Student: Which sequences are we starting from?

The target, a DUF2383 domain-containing protein from Oceanospirillales: MLLSETQAACNDLLELIEESIDLYQDHAAQLPASDRKAQLDRLMEERQQLLEELQQQARQSLGLRPRAADLDMEGLTHLLGQFRSLWQSPEGVALEVMRDQEKAVHDALTKLQQQDEGLPEHLQLSLRKLADHLTAIAPWWRP

The binder, a 94-residue minibinder: MYDRLLERVLRLLDRFEEALDDEDATAAELRRIKDEVKDAATEFFDELEALFIEAEANREPYSAERALRLRQGRRVYGRLAFAVDRYIAARARQ

Backbone model:
């Protein structure tokens, strides 16, 4: 079954958001308790709520079926490159992983917002909330 | 075979993280476990790559299973990257 370009872009964004939350949860388990961690936990809970809202909007507004878009070989090749480089990296790999994932989410959002087809108004609103969230959380990943 | 490799790397990651939490773990013990994790992760990622290469060669269509596998690979990498950073930090404190 062939998805439209807009449906595919939406699926990609949803998958990347979900992956970013999973990656954070794995990272958070290794962080000591602090006010900074508590604030970041709250921001990631907000991301989970946005993911659920976006999933609902995609289903209602685009007719998107619950079906994960298959990641192409480019995604796999990138992952394998990361793994192979891990053993040669001296420092800072974990923070780099988080920054790469944030960039991927941002790029997928931008790609979806640039679709020639008009996006339904409710989806546009939810994407704007996500954009504001990504802006608010960005300082956490700066060097 | 994929599932066994995934289970093994996750189990070894659990042990690596546990050893990193143990202040009494020696540098030699940490290095041994890190090498075991590296070997298991290498086997896992080799199998993941083989699955995707085969699917592409056969022109297989979209698969929810392969999407799940890639997501699992990303999570293994993420845990591993954090554990390796902790390992490097632990060595620097010697």
């Amino acid at each position: 079954m062939l998805l439209s370009e807009t449906q595919a872009a939406c699926n990609d964004l949803l998958e990347l958001i979900e992956e970013s939350i999973d990656l954070y949860q794995d990272h958070a388990a290794q962080l000591p308790a602090s006010d900074r961690k508590a604030q970041l936990d709250r921001l990631m809970e907000e991301r989970q709520q946005l993911l659920e809202e976006l999933q609902q909007q995609a289903r209602q507004s685009l007719g998107l079926r619950p079906r994960a878009a298959d990641l192409d070989m480019e995604g796999l090749t990138h992952l394998l490159g990361q793994f192979r480089s891990l053993w040669q990296s001296p420092e800072g790999v974990a923070l780099e992983v988080m920054r790469d994932q944030e960039k991927a989410v941002h790029d997928a959002l931008t790609k979806l917002q640039q679709q020639d087809e008009g996006l339904p108004e409710h989806l546009q609103l939810s994407l704007r909330k996500l954009a504001d969230h990504l802006t608010a959380i960005a300082p956490w990943w700066r060097p | 075979m994929y599932d066994r490799l995934l289970e093994r790397v996750l189990r070894l990651l659990d042990r690596f993280e546990e050893a990193l939490d143990d202040e009494d773990a020696t540098a030699a013990e940490l290095r041994r476990i890190k090498d075991e994790v590296k070997d298991a992760a290498t086997e896992f990622f080799d199998e993941l790559e083989a699955l995707f290469i085969e699917a592409e060669a056969n022109r297989e269509p979209y698969s929810a299973e392969r999407a799940l596998r890639l997501r699992q690979g990303r999570r293994v990498y993420g845990r591993l990257a954090f554990a390796v950073d902790r390992y490097i930090a632990a060595r620097a404190r010697q």

And where do they meet?

Tutor: On a mostly helical face of the target. Binder helix 2 lies against target L76, L79, L80, F83 and W87. Helix 3 shares that hydrophobic surface, reaches target A94 and V97, and sets arginines against the acidic target residues E18, E19, D22 and D26. Every structure and every effect on binding here comes from computation, not experiment.

Student: Each round alters the incumbent, the best binder so far. What does G78Y do in helix 3?

Tutor: It is predicted to boost binding. Glycine only grazes target L23, whereas tyrosine rests against target L23, D26 and V97, and binder F82 now reaches target L23 too. The ring probably fills space that glycine leaves empty. Y78 is carried forward.

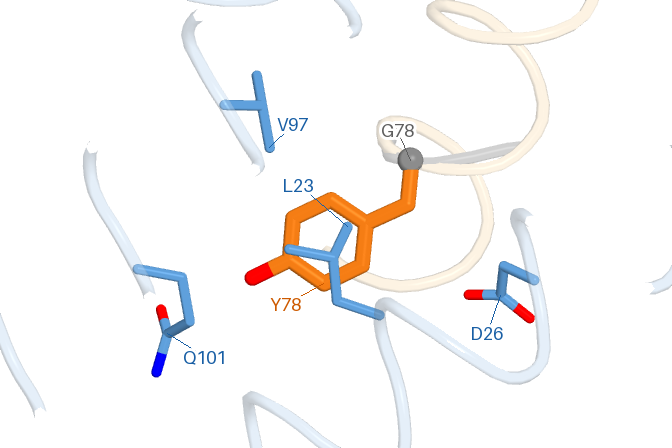
G78Y near target L23, D26, V97 and Q101, with the old side chain in gray, the new in orange and target residues in blue. Only one of the repeated predictions is pictured each time, with dashes for its possible hydrogen bonds; the text follows the consensus of the predictions, so the two can differ.

Student: What about K34H/R59E, in helix 2 and the following loop?

Tutor: The pair underperforms badly in silico. Binder K34 brushes target W87, and binder R59 has no lasting contact. The variant cannot be placed reliably on the target, so there are no new contacts to interpret.

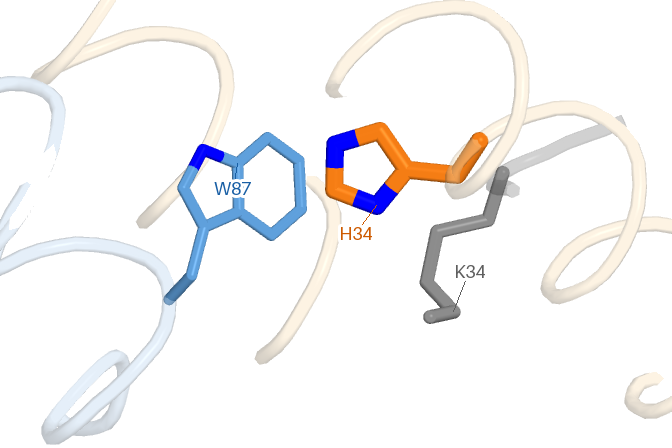
K34H overlaid on the earlier pose, beside target W87.

Student: And A81I, in helix 3?

Tutor: It is predicted to destabilize the complex severely. The alanine sits just within reach of target L86, V93 and A94. Isoleucine might crowd that spot, but with no trustworthy pose this is a guess.

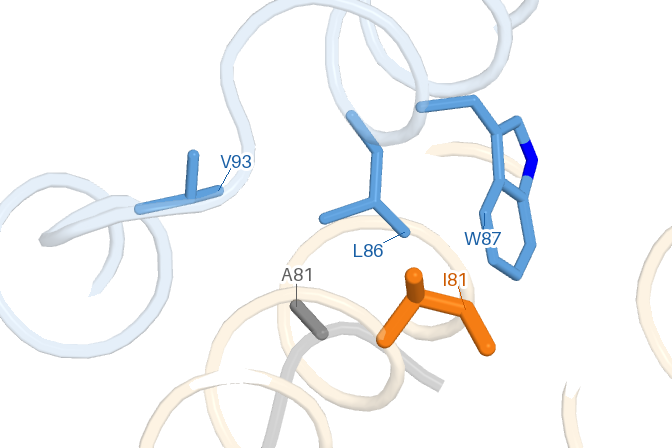
A81I overlaid on the earlier pose, near target L86, W87 and V93.

Student: How does L10E fare in helix 1?

Tutor: It is expected to reduce affinity. Neither side chain holds a target contact, yet binder E17 loses its hydrogen bond to target Q30, and binder Y78 leaves target D26. Replacing leucine with a charge may disturb the binder's own helix packing.

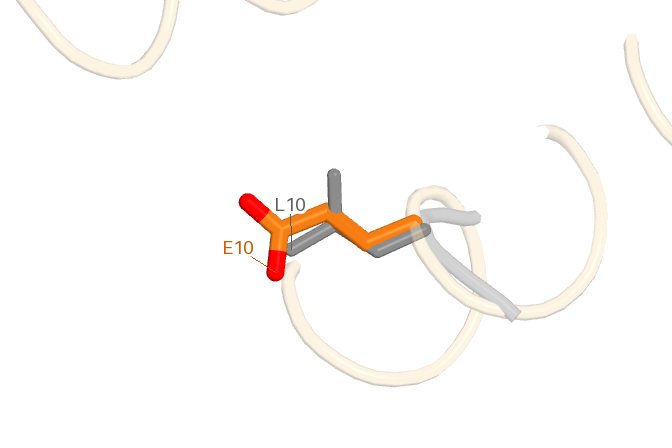
L10E, with no target residue close enough to draw.

Student: What happens with K34H alone?

Tutor: It is predicted to diminish binding sharply, again without a reliable pose. So R59E is not needed for a large setback, though the lysine's faint touch on target W87 hardly explains one.

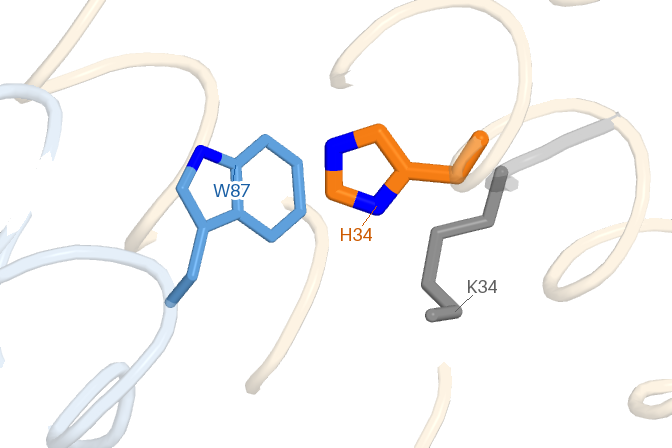
K34H on the earlier pose, next to target W87.

Student: What of R75M/R79L/D85S, all in helix 3?

Tutor: That combination falls far short of the incumbent in silico. Binder R75 forms salt bridges with target D22 and D26, binder R79 lies against target D26, and binder D85 against target A94. No dependable pose emerges. Stripping positive charge from beside an acidic patch is a plausible cause, but the substitutions cannot be separated.

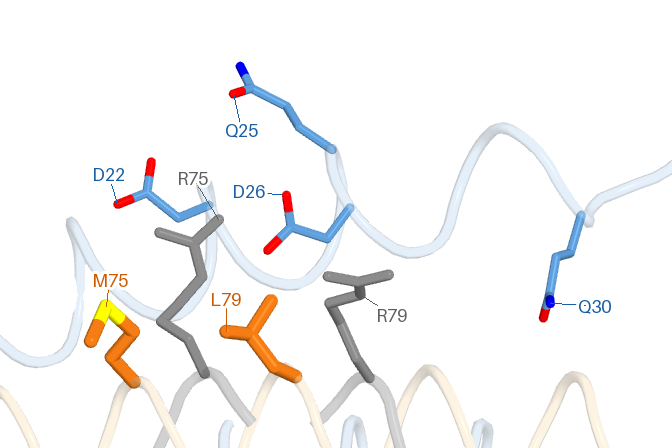
R75M/R79L with target D22, Q25, D26 and Q30.

Student: And D85V by itself?

Tutor: Affinity is expected to drop. Valine keeps the aspartate's contact with target A94 and adds target V93, but binder R75 and Y78 both lose packing against target D26. The binder seems to shift, giving up more on the acidic side than it gains.

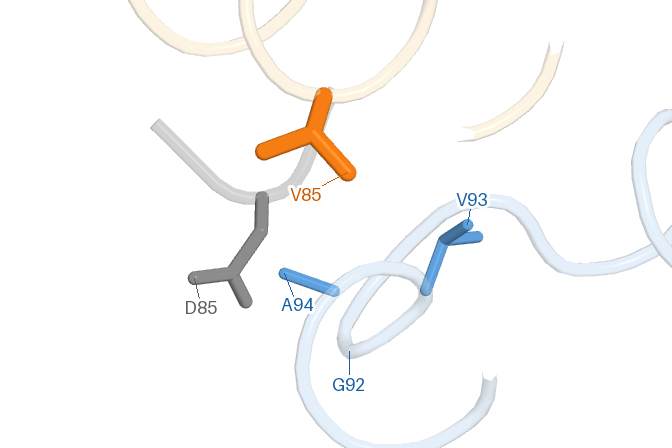
D85V with target G92, V93 and A94.

Student: What does E23D/K34H/L80T do?

Tutor: It outperforms the incumbent in silico. Binder H34 settles against target W87, which the lysine only skimmed. In helix 3, threonine keeps the leucine's contact with target W87 but gives up target F83. Binder loop position 23 stays clear of the target. Since K34H alone fares poorly, its effect appears to depend on its companions, and no single substitution earns the credit. All three are carried forward.

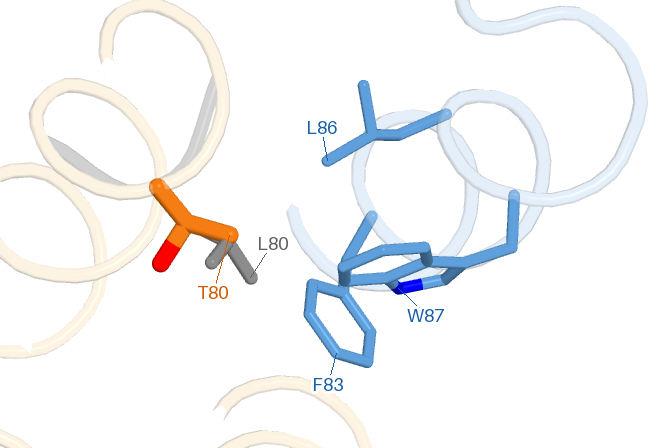
L80T with target F83, L86 and W87.

Student: How about I53E/T80L/A81I?

Tutor: A large loss of binding is predicted. In the incumbent, binder I53 in helix 2 grazes target M73, binder T80 touches target W87, and binder A81 touches target L86. Enlarging both helix 3 neighbors might crowd them, but the variant has no credible pose to check.

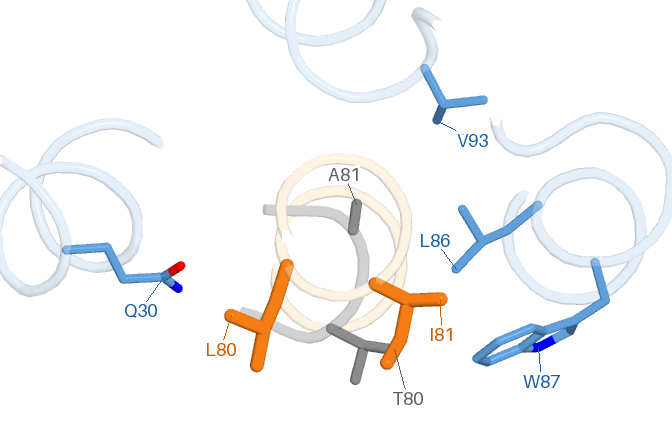
T80L/A81I overlaid on the earlier pose, with target Q30, L86, W87 and V93.

Student: And A81I alone, with threonine at binder position 80?

Tutor: This strongly underperforms in silico. The alanine's contact with target L86 gives way to an uncertain pose, so a smaller neighbor is not enough to accommodate isoleucine.

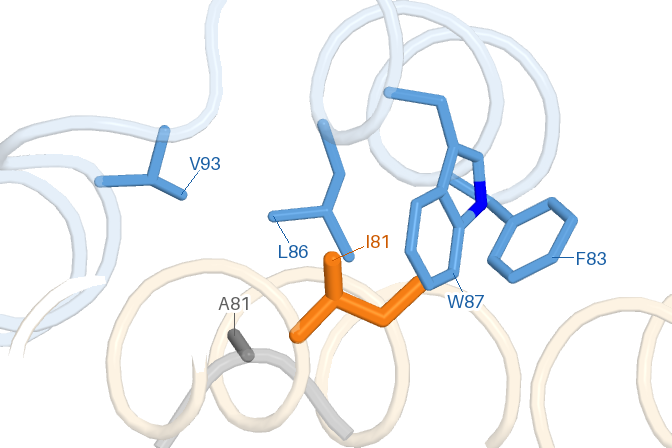
A81I overlaid on the earlier pose, among target F83, L86, W87 and V93.

Student: What comes of R75G/F82V/R86I, along helix 3?

Tutor: The complex is predicted to be greatly destabilized, and its geometry is unresolved. Glycine cannot make binder R75's salt bridges and tends to weaken helices. Valine is probably too short to span target L23, H27, A94 and M98 as binder F82 does. Binder R86, which lies against target Q30, changes too, so the blame is unassigned.

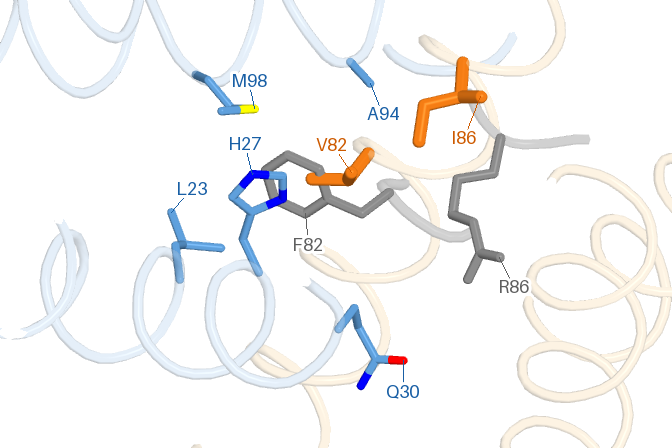
F82V/R86I with target L23, H27, Q30, A94 and M98.

Student: And E60Q/R86I/I88K?

Tutor: They are expected to reduce affinity substantially. Binder loop position 60 makes no steady contact, and binder I86 still touches target Q30. Binder I88 rests on target P90 and E91, whereas lysine instead hydrogen-bonds to the backbone of target L86 and S89. Binder E17, R75 and Y77 also lose packing, and the new polar contacts apparently do not compensate.

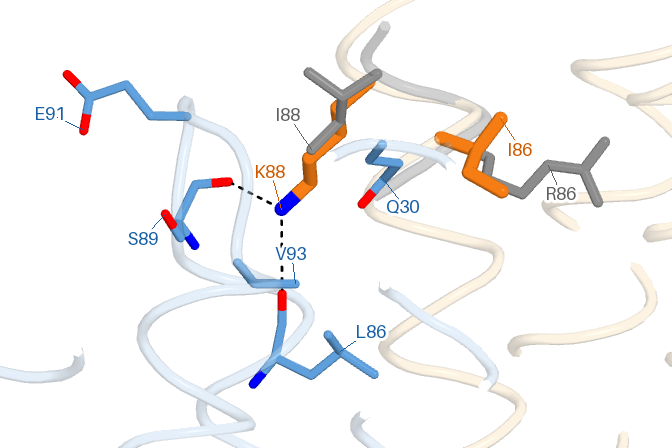
R86I/I88K with target Q30, L86, S89, E91 and V93, the old binder laid onto the new pose.

Student: What about A81I/R91I, both in helix 3?

Tutor: Together they are predicted to boost binding greatly. Where alanine meets only target L86, isoleucine nestles among target L86, V93, A94 and V97, a good match for a branched hydrophobic side chain. Yet A81I alone does badly on this same incumbent, so R91I makes the difference. Position 91 has no steady target contact before or after, which leaves its role unexplained. Both are carried forward.

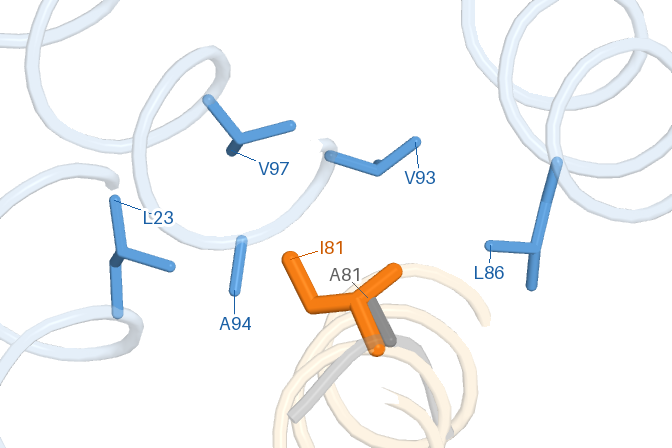
A81I with target L23, L86, V93, A94 and V97.

Student: How does A28E/Y78R/I81A compare?

Tutor: It underperforms by a wide margin in silico. Binder R78 gains a salt bridge to target E19 and a hydrogen bond to target Q101, but lacks the tyrosine's packing on target D22 and D26. Alanine at binder position 81 retains only target L86, and position 28 in helix 2 stays off the interface. The lost packing probably outweighs the polar gains.

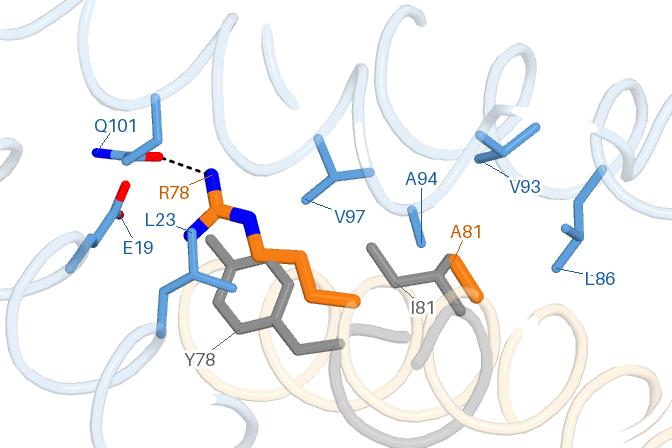
Y78R/I81A with target E19, L23, L86, V93, A94, V97 and Q101.

Student: What does E49P/R74T/A83G give?

Tutor: A steep predicted fall in binding, with no reliable pose. The substitutions remove the side chains that bridge binder E49 to target R84 and binder R74 to target E19. Proline in helix 2 and glycine in helix 3 may also loosen the fold, including where the backbone of binder A83 hydrogen-bonds to target Q30.

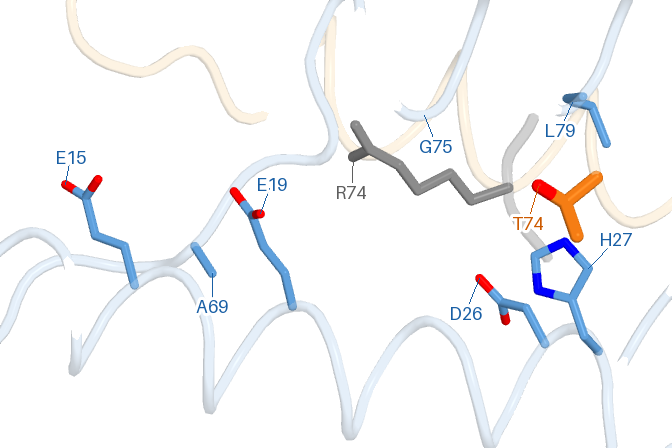
R74T with target E15, E19, D26, H27, A69, G75 and L79.

Student: And L70Y/I88V, toward opposite ends of helix 3?

Tutor: Predicted binding is essentially unchanged, so the incumbent stays. Tyrosine keeps the leucine's contacts with target L71 and L76 and adds target G75 and L79. Valine keeps target P90 but loses target E91. The effects may cancel, or both may be small.

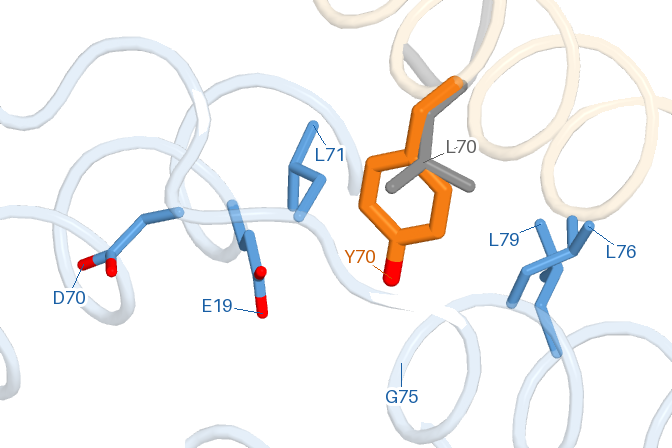
L70Y with target E19, D70, L71, G75, L76 and L79.

Student: What about Y77V/T80L?

Tutor: That is predicted to destabilize the complex. Binder Y77 spans target L79, Q82, F83 and V97, while valine reaches only target L79. Leucine at binder position 80 regains target F83, seemingly too little to offset the missing ring. The salt bridge from binder D46 to target R84 also disappears.

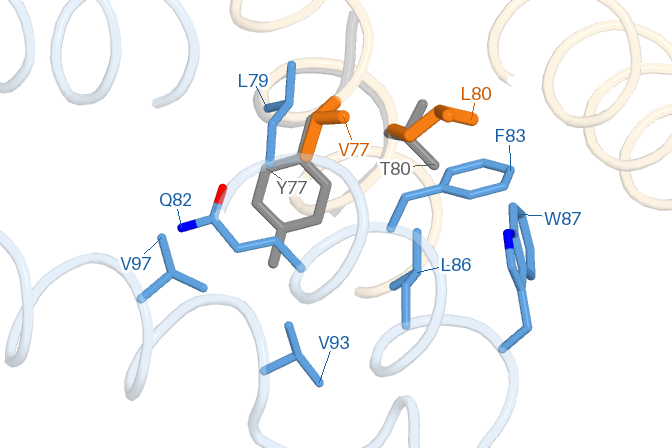
Y77V/T80L with target L79, Q82, F83, L86, W87, V93 and V97.

Student: And R74Y/Y77T?

Tutor: Expected affinity falls markedly. Binder Y74 touches target L71, G75 and L79 and hydrogen-bonds to the backbone of target L76, but the arginine's salt bridge to target E19 is gone. Binder T77 reaches only target L79, and binder R75 loses its bridge to target D22. Weaker charge pairing and thinner packing probably both contribute.

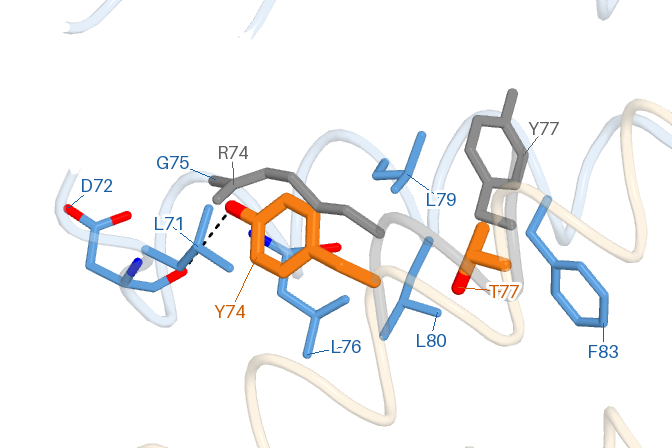
R74Y/Y77T with target L71, D72, G75, L76, L79, L80 and F83.

Student: How does Y77M/Y78R/I81A do?

Tutor: It is predicted to diminish binding heavily. Methionine preserves much of binder Y77's packing, trading target V97 for target L86. Binder R78, however, loses the tyrosine's contacts with target D22 and D26, and binder A81 touches only target A94. Y78R/I81A is common to two large setbacks, which casts suspicion on that pair without distinguishing its members.

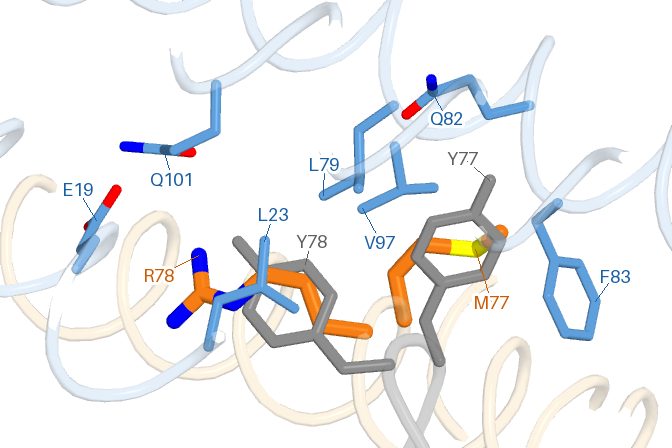
Y77M/Y78R with target E19, L23, L79, Q82, F83, V97 and Q101.

Student: Which design comes out best overall?

Tutor: The one carrying E23D/K34H/G78Y/L80T/A81I/R91I. It far outperforms the start in silico, and its interface is predicted with confidence.

Its sequence: MYDRLLERVLRLLDRFEEALDDDDATAAELRRIHDEVKDAATEFFDELEALFIEAEANREPYSAERALRLRQGRRVYYRTIFAVDRYIAAIARQ

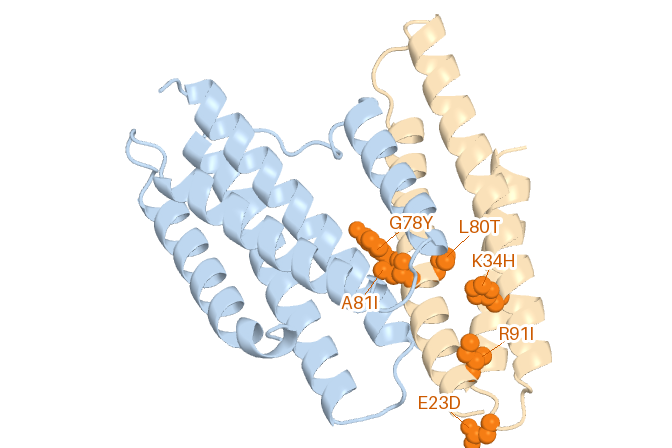
The final complex, with the target pale blue, the binder pale orange and side chains that differ from the start as orange spheres.

Student: So what does this target want from a binder?

Tutor: The predictions favor hydrophobic packing flanked by complementary charges, mostly along helix 3. The clearest single gain is tyrosine at binder position 78, over target L23 and D26. Large rings at binder positions 77 and 82 cover the surfaces around target F83 and M98, though they are only altered alongside other residues. Isoleucine at binder position 81 suits target L86, V93, A94 and V97, but is favored only in the design that also has R91I. Likewise, H34 and T80, by target W87, are supported as a set with D23.

On the acidic side, the models favor keeping binder R74 and R75 opposite target E19, D22 and D26. In helix 2, binder F45, L48 and F52 cover the target's leucine-rich stripe, though they go untested, and binder D46 and E49 pair with target R84.

The predictions argue against combinations that shrink the large helix 3 side chains, remove those arginines or put proline and glycine into the helices, and against glutamate at binder position 10 or valine at 85. They also caution against judging a substitution by its own contacts, since the same one can fare very differently in different company.